# Tuning a nanobody against sigma 54 modulation protein

The target is the sigma 54 modulation protein / S30EA ribosomal protein from Actinomycetes.

Target sequence: MKVIINTGHNIPLSEDSIAEMELLVESTLEHFAARLTRVEVHLTDGSAGRSTGDDIRCRLEARPEGLNPEFVSDDASTVDAAVSGALQKLTHVLDTTFGRRDDKHRGGN

Starting nanobody, numbered sequentially rather than by an antibody scheme: QVKLQQSGGGLVQPGGSLRLSCAASESISSIAFMGWYRQAPGNQRELVATILGRGSTNYADSVKGRFTISRDNAKNTVYLQMNNLEPGDTAVYYCNLWLSEGRYTIKKYWGQGTQVTVSS

The predicted pose of the binder on its target:
Amino acid sequence: MKVIINTGHNIPLSEDSIAEMELLVESTLEHFAARLTRVEVHLTDGSAGRSTGDDIRCRLEARPEGLNPEFVSDDASTVDAAVSGALQKLTHVLDTTFGRRDDKHRGGN
Amino acid sequence: QVKLQQSGGGLVQPGGSLRLSCAASESISSIAFMGWYRQAPGNQRELVATILGRGSTNYADSVKGRFTISRDNAKNTVYLQMNNLEPGDTAVYYCNLWLSEGRYTIKKYWGQGTQVTVSS
């Protein structure tokens, strides 16, 4: 599984923060890693200079081997909260996706 | 700055239980990630349990079903409940928290480490 971090021009992440996000994504998705080819993380800040709360968006694209990509997103007031929330949604979606393939389990959120 | 104080380790017989604690000096209600790592002599440090800010948990296969990570935001404390301990669980255990400092800054904090020894 390959992890790619993409930031919008208005999100100044250090190299250290990017490396830690890659580790967080890899650690969180370890159970699914053999069935994923890549995961892309897209971070944007929609505040446009406002001090508004939940304008940071993390969008995740996960690509299961031989299946269509899965997309989730989460909005939060900080980068790490947005990433964490999106990862939680993604693990739920992947459980459902791979549960349907492995048995006839009905998924949903 | 945030300080993490670990407690709850020690010597236990196989099959026994321990609960590790990691108390933060500041609020943990906004954490994005908390985790427990362990390192045995001669081995690389490994991640054994994680909890995300919205409550999702993940476990290493070697501890799944035996260990439970949890948090108590009122006490600013993260726990690792370890049941049915085996000699292979002997290691120094470290807690790790990620806290936001502003919109874009992620700060990582590590506990001092707690020895867990499971002797037959």
């Amino acid at each position: 599984m390959k992890v790619i971090i993409n930031t919008g021009h208005n999100i100044p992440l250090s190299e250290d923060s990017i490396a830690e996000m890659e580790l967080l994504v890899e650690s969180t998705l370890e159970h699914f890693a053999a069935r994923l080819t890549r995961v892309e993380v897209h971070l944007t800040d929609g505040s446009a200079g406002r001090s508004t709360g939940d304008d940071i968006r993390c969008r995740l694209e996960a690509r299961p081997e031989g299946l269509n990509p899965e997309f989730v997103s989460d909005d939060a007031s900080t980068v790490d909260a947005a990433v964490s929330g999106a990862l939680q949604k993604l693990t739920h979606v992947l459980d459902t996706t791979f549960g349907r393939r492995d048995d006839k389990h009905r998924g949903g959120n | 700055q945030v300080k993490l104080q670990q407690s709850g380790g020690g010597l236990v017989q196989p099959g026994g239980s321990l609960r590790l604690s990691c108390a933060a000096s500041e609020s943990i209600s906004s954490i994005a990630f908390m985790g427990w790592y362990r390192q045995a002599p001669g081995n690389q440090r490994e991640l054994v349990a994680t909890i995300l800010g919205r409550g999702s948990t993940n476990y290493a296969d070697s501890v799944k079903g035996r260990f439970t990570i949890s948090r108590d935001n009122a006490k600013n404390t993260v726990y690792l409940q370890m049941n049915n301990l085996e000699p292979g669980d002997t290691a120094v255990y470290y807690c790790n928290l990620w806290l936001s400092e502003g919109r874009y800054t992620i700060k990582k904090y590590w506990g001092q480490g707690t020895q867990v020894t499971v002797s037959s």

Every structure and every effect on binding described here is computed, not measured.

1. Does Ala32Thr + Ser100Arg give this binder better predicted affinity than the starting design has? No, far poorer affinity. At the start, Ala32 in the binder's CDR1 loop rests against target Asp80 and makes a backbone hydrogen bond to Ser84, while Ser100 in CDR3 hydrogen-bonds to target Thr78 and Asp80. The candidate cannot be placed reliably on the target, so its contacts are unknown. Arginine may be too long for the space serine occupies, but either substitution could be responsible. The starting design remains the running best.

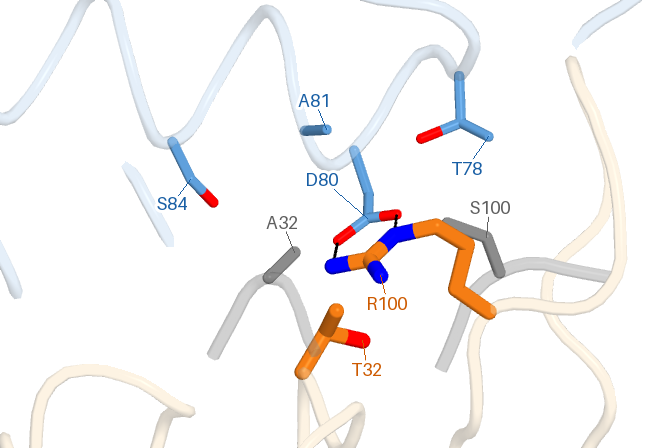
Ala32Thr and Ser100Arg, with old side chains in gray, new ones in orange, and target Thr78, Asp80, Ala81 and Ser84 in blue. Only one of the repeated predictions is pictured each time, with dashes for its possible hydrogen bonds; the discussion ignores those that don't recur across predictions.

2. Does Arg54Pro + Trp98Phe make the modelled association less stable? No, it becomes more stable. In CDR2, position 54 trades a salt bridge with target Asp74 for proline packing against Gln88. In CDR3, Phe98 keeps tryptophan's contacts with target Glu20 and Leu24 and adds Leu23. The binder also shifts, bringing its Phe33 and Tyr37 to target Ser27 and its Leu47 to Glu30. The smaller side chains may let it settle against the target's helices, though neither can be credited alone. Both substitutions carry forward.

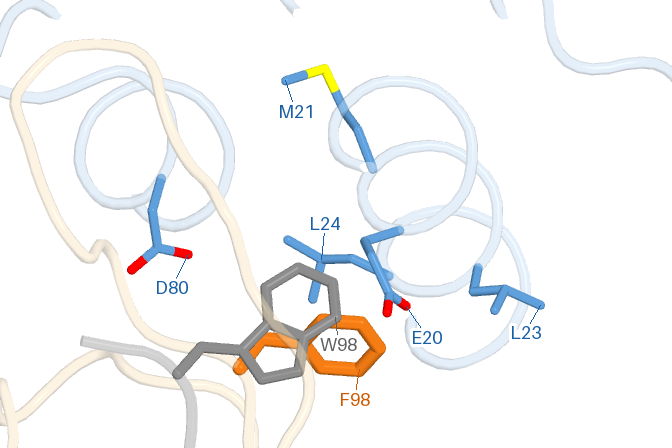
Trp98Phe with target Glu20, Met21, Leu23, Leu24 and Asp80.

3. With Arg103Gln + Lys108Ser, is binding tightened or loosened? Tightened, by the look of the prediction. Both positions lie in CDR3, and each gives up a salt bridge. Gln103 loses the one to target Asp45 but keeps its contact with Ile56 and its hydrogen bonds to the target backbone. Ser108 replaces the one to target Glu20 with side-chain and backbone hydrogen bonds. Exposed charge pairs compete with water, and long side chains lose freedom when pinned down, so shorter neutral residues may be the better bargain. Both join the running best.

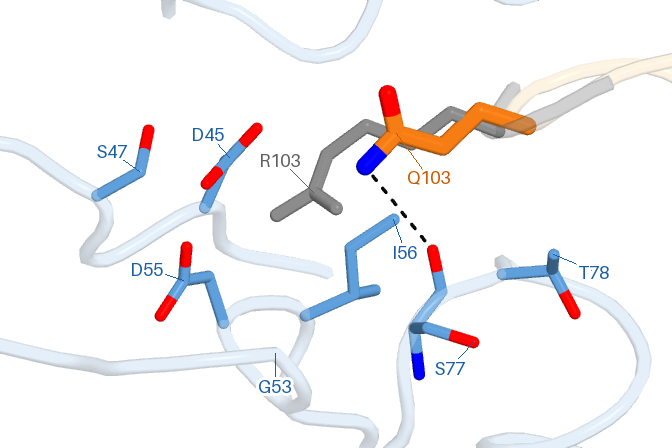
Arg103Gln with target residues including Asp45, Ile56 and Ser77.

4. Does the Thr57Tyr + Ile106Val candidate lose affinity for the target? Yes, the predicted loss is large. Position 57 in CDR2 has no lasting contact before or after. In CDR3, Ile106 lies against target Glu20, Met21 and Asp80, whereas the shorter valine leaves Glu20 and gains a backbone hydrogen bond to Ser17. The binder moves, and its Gly53 and Pro54 lose their hold on the target's Ser84 and Gln88 patch, which may account for the cost. Neither substitution is kept.

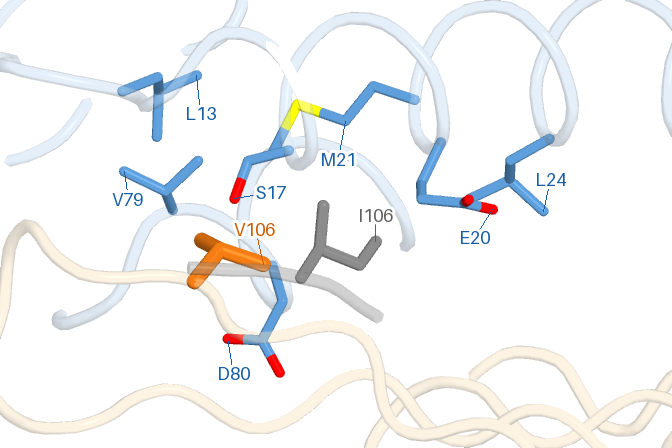
Ile106Val with target residues including Ser17, Glu20, Met21 and Asp80.

5. Is there any binding benefit from Ser30Asn + Asn58Asp? No benefit and no harm are predicted. Position 30 in CDR1 only grazes target Asp80 in either form, and position 58 in CDR2 swaps a faint contact with target Asp103 for one with His31. Modest changes at the rim of an interface often matter little. The running best is unchanged.

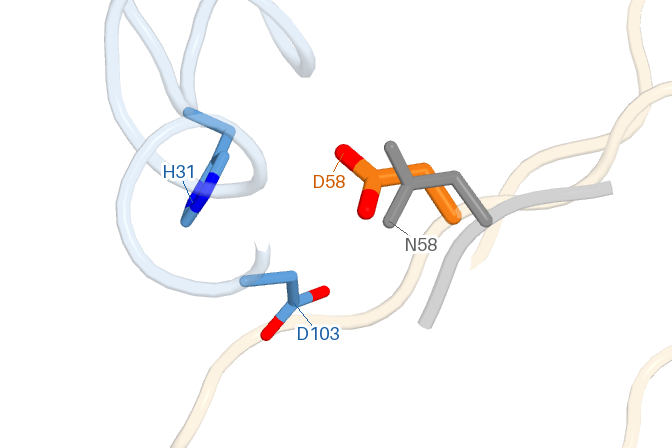
Asn58Asp with target His31 and Asp103.

6. Is the Pro54Phe + Ser56Ile candidate predicted to bind better than, worse than or the same as the running best? Much worse. In CDR2, Phe54 keeps proline's contact with target Gln88 but meets Gly85 instead of Ser84. Ile56 also touches Gln88, without serine's backbone hydrogen bond. Binder Phe33 gains a contact, but Ala32, Leu52 and Gly53 lose theirs with target Asp80, Leu87 and Ser84, respectively. The added bulk plausibly stops the loop from lying snugly along this helix, and the candidate is dropped.

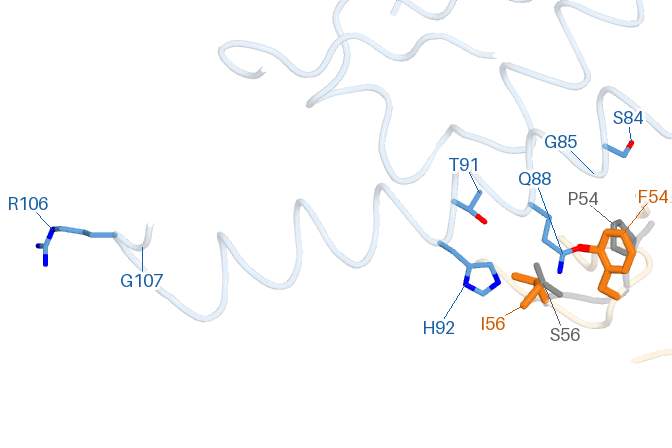
Pro54Phe and Ser56Ile with target residues including Ser84, Gly85, Gln88 and His92.

7. Does Ile106Leu + Ser108Arg give better computed affinity than the running best has? No, poorer affinity. In CDR3, Leu106 keeps isoleucine's partners and adds target Leu24, while Arg108 forms a salt bridge with target Glu20 in place of serine's hydrogen bonds. Together with the earlier removal of lysine, this suggests that Glu20 is better met by a short polar residue than a long charged one, although the leucine may share the blame. Neither carries forward.

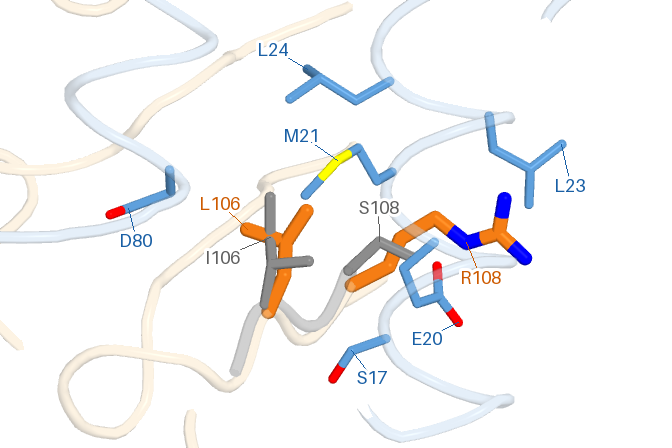
Ile106Leu and Ser108Arg with target residues including Glu20, Met21, Leu24 and Asp80.

8. Does Gly53Asp + Tyr104Trp make the association less stable? Yes, it is predicted to become far less stable. In CDR3, Trp104 reaches additional hydrophobic residues, target Leu43 and Val79, but forfeits tyrosine's hydrogen bond to Asp45. In CDR2, the backbone hydrogen bond from position 53 moves from target Ser84 to Gln88, and binder Ala32 and Leu52 lose contacts along that helix. Glycine may allow a loop shape that aspartate disfavors. The extra packing does not rescue the candidate, which is set aside.

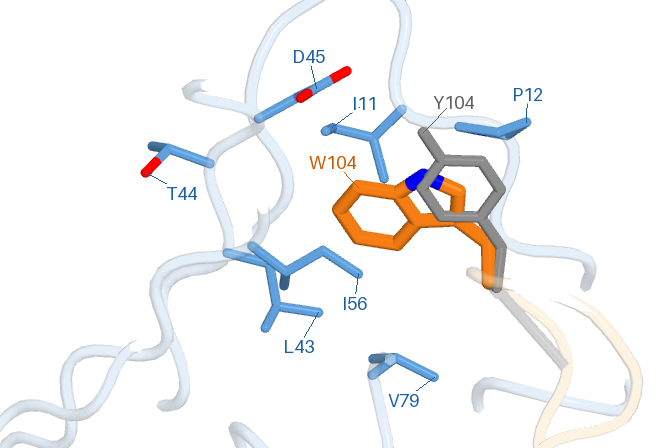
Tyr104Trp with target residues including Ile11, Pro12, Leu43, Asp45 and Val79.

9. With Phe33Tyr + Ser108Ala, is modelled binding tightened or loosened? Loosened, and by a lot. In CDR1, Tyr33 stays on target Leu24 but leaves Ser27, while binder Ala32 and Gly53 lose their backbone hydrogen bonds to target Ser84. In CDR3, Ala108 has no hydroxyl and scarcely reaches target Glu20. Removing a useful polar group and adding one near a hydrophobic contact could both be costly. The running best stands.

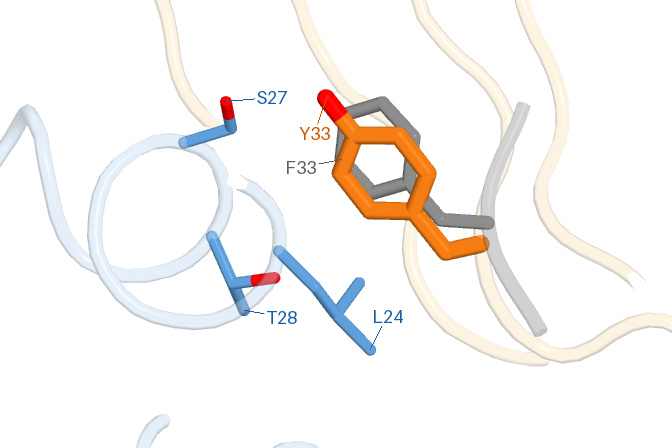
Phe33Tyr with target Leu24, Ser27 and Thr28.

10. Does the Thr57Val + Leu99Phe candidate lose affinity? Yes, predicted affinity falls. Position 57 in CDR2 still has no steady partner, and position 99 in CDR3 only brushes target Asp80 before and after, so their own contacts do not explain the result. The effect may be indirect, since their neighbors Ser56 and Ser100 lose backbone hydrogen bonds to target Gln88 and Asp80. Both substitutions are discarded.

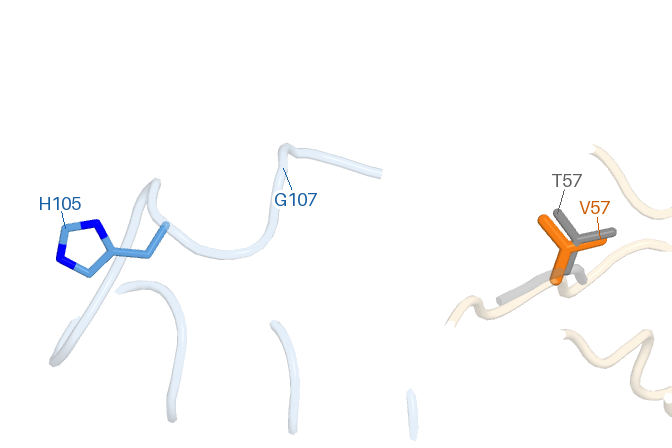
Thr57Val with target His105 and Gly107.

11. Is there any binding benefit from Phe98Leu + Ile106Leu? None, and the pair is a serious predicted liability. In CDR3, Leu98 keeps target Glu20 and Leu24 but loses Leu23. Leu106 adds contacts with target Ser17, while binder Ser108 loses its backbone hydrogen bond to Glu20. Phenylalanine may fit the target's leucine pair better than either leucine or tryptophan, but Leu106 has appeared in a losing candidate before, so the cause is uncertain. Neither is kept.

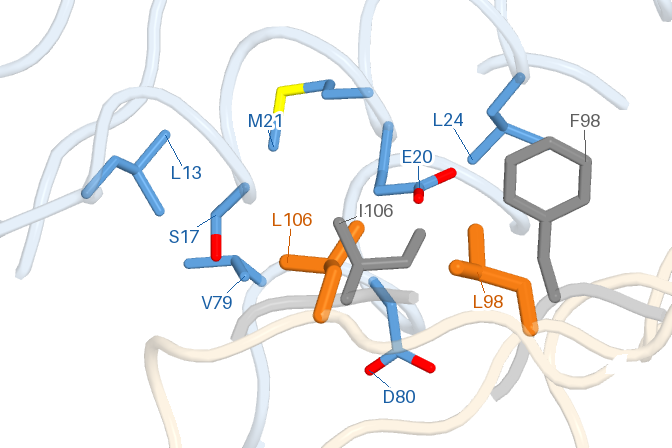
Phe98Leu and Ile106Leu with target residues including Ser17, Glu20, Met21 and Leu24.

12. Is the Ala32Pro + Lys107Leu candidate better, worse or the same for predicted binding? Far worse. Position 107 in CDR3 hardly meets target Glu20 either way. In CDR1, Pro32 touches target Ser84 but loses alanine's backbone hydrogen bond to it, along with the Asp80 contact. The binder shifts and sheds CDR2 contacts with target Thr28 and Ser84. Proline has no backbone NH and restricts loop shape, making it the likelier culprit. The running best stays.

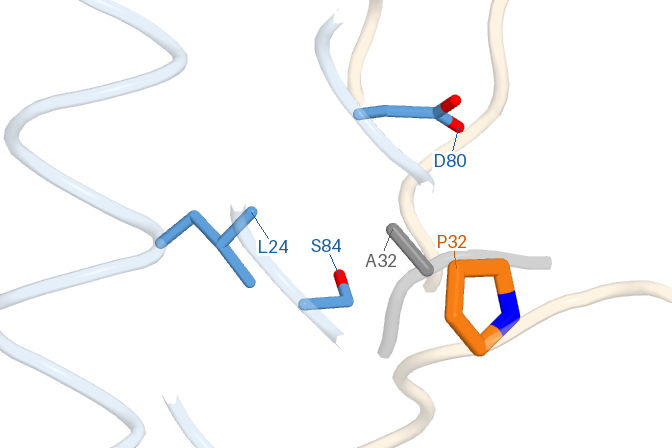
Ala32Pro with target Leu24, Asp80 and Ser84.

13. Does Pro54Gly + Gly55Arg give better affinity than the running best has? No, poorer affinity is expected. Pro54 rests on target Ser84 and Gln88, and Gly55 skims Gln88, but neither replacement holds a contact. The flanking binder residues Gly53 and Ser56 also lose their backbone hydrogen bonds to the target. Removing a rigid proline and relocating a flexible glycine probably reshapes this CDR2 turn. The candidate is dropped.

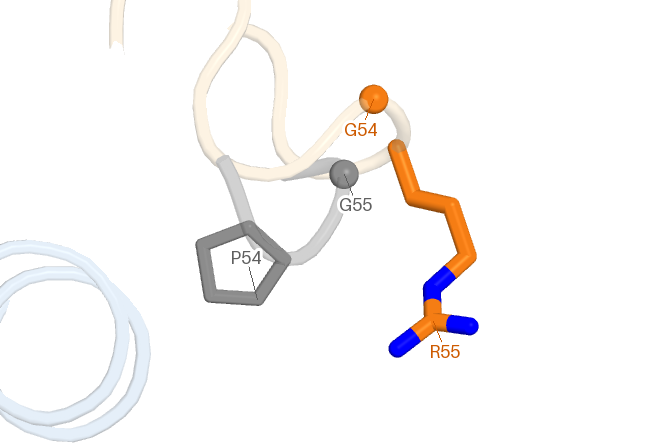
Pro54Gly and Gly55Arg, with the old binder laid onto the new pose and no target residue close enough to draw.

14. Does Phe33Asn + Ser100Arg make the modelled association less stable? Yes, much less stable. In CDR1, Asn33 keeps target Leu24 and hydrogen-bonds to Ser84, but it leaves Ser27, and binder Ala32 and Gly53 lose their own bonds to Ser84. In CDR3, Arg100 lies against target Thr78 and Asp80, giving up serine's hydrogen bonds without forming a salt bridge. An opposite charge nearby seems little help without suitable geometry. Neither substitution carries forward.

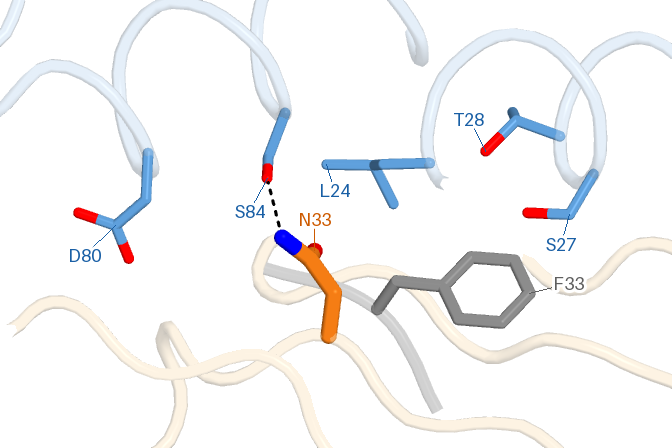
Phe33Asn with target Leu24, Ser27, Thr28, Asp80 and Ser84.

15. With Phe33Tyr + Pro54Val, is binding tightened or loosened? Greatly loosened, according to the prediction. In CDR1, Tyr33 this time keeps target Leu24 and Ser27 and adds Thr28. In CDR2, Val54 keeps target Gln88 but leaves Ser84, and binder Ser56 loses its backbone hydrogen bond to Gln88. These small changes do not fully explain so large a drop. Burying a hydroxyl or losing proline's rigidity may contribute. The running best is retained.

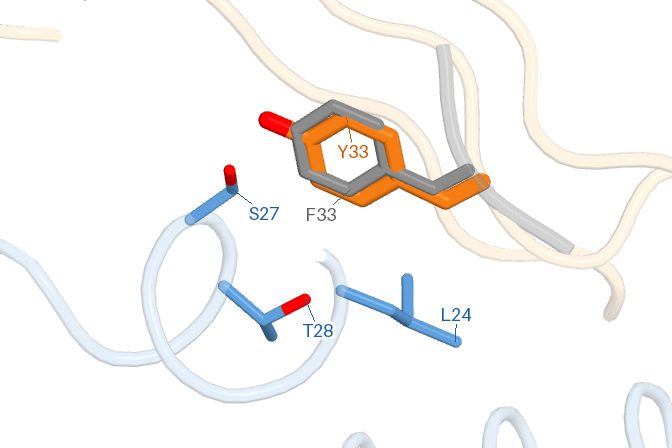
Phe33Tyr alongside target Leu24, Ser27 and Thr28.

16. Does the Ser30Lys + Ala32Ile + Met34Asn candidate lose affinity? No, it gains predicted affinity. All three positions are in CDR1. Lys30 rests against target Asp80, which serine only grazed. Ile32 gives up alanine's backbone hydrogen bond but spans target Leu24, Asp80 and Ser84, while position 34 has no lasting contact in either form. Binder Phe33 also gains target Thr28. Fuller packing may outweigh the loss of backbone hydrogen bonds from binder Gly53 and Ser100 and of Gln103's contact with target Ile56, though no single substitution can take the credit. All three are kept.

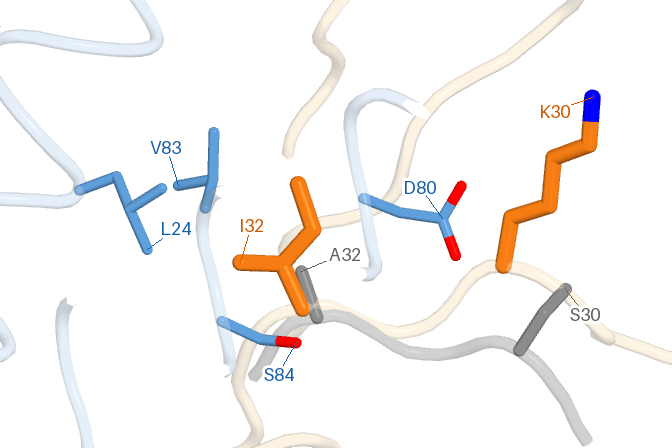
Ser30Lys and Ala32Ile with target Leu24, Asp80, Val83 and Ser84.

Candidate 16 is the best design overall and is predicted to bind far better than the start. It carries Ser30Lys + Ala32Ile + Met34Asn + Arg54Pro + Trp98Phe + Arg103Gln + Lys108Ser.

Final sequence: QVKLQQSGGGLVQPGGSLRLSCAASESISKIIFNGWYRQAPGNQRELVATILGPGSTNYADSVKGRFTISRDNAKNTVYLQMNNLEPGDTAVYYCNLFLSEGQYTIKSYWGQGTQVTVSS

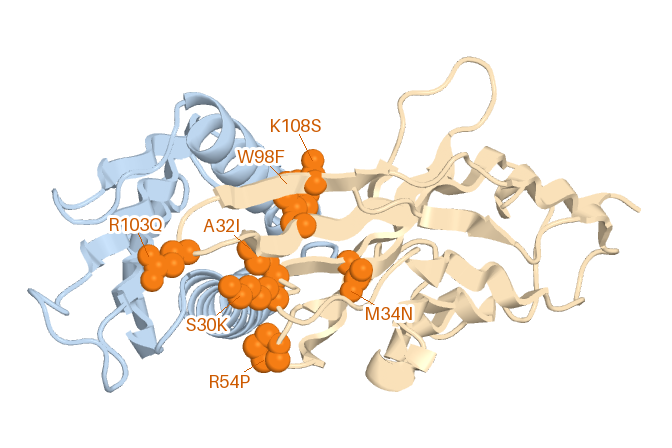
The whole final complex, with the target in pale blue, the binder in pale orange and side chains that differ from the start as orange spheres.

Because substitutions always come in groups here, the target's preferences at single positions are inferences. The predictions favor well-fitted hydrophobic side chains against its helices: binder Ile32, Phe33 and Phe98 around target Leu24, Ile106 against Met21, and Leu52 and a compact Pro54 along the stretch from Ser84 to Gln88. Around these they favor hydroxyl groups that make hydrogen bonds, from binder Tyr37 to target Ser27, Ser56 to His92, Ser100 to Asp80, Tyr104 to Asp45 and Ser108 to Glu20.

The predictions disfavor candidates with arginine at binder position 100 or 108, proline at 32, a more polar residue at 33, or valine or leucine at 106. They also disfavor the changes tried in the Gly53–Pro54–Gly55–Ser56 turn once its proline is in place. Against this target, close fit and well-placed hydrogen bonds appear to count for more than extra bulk or salt bridges.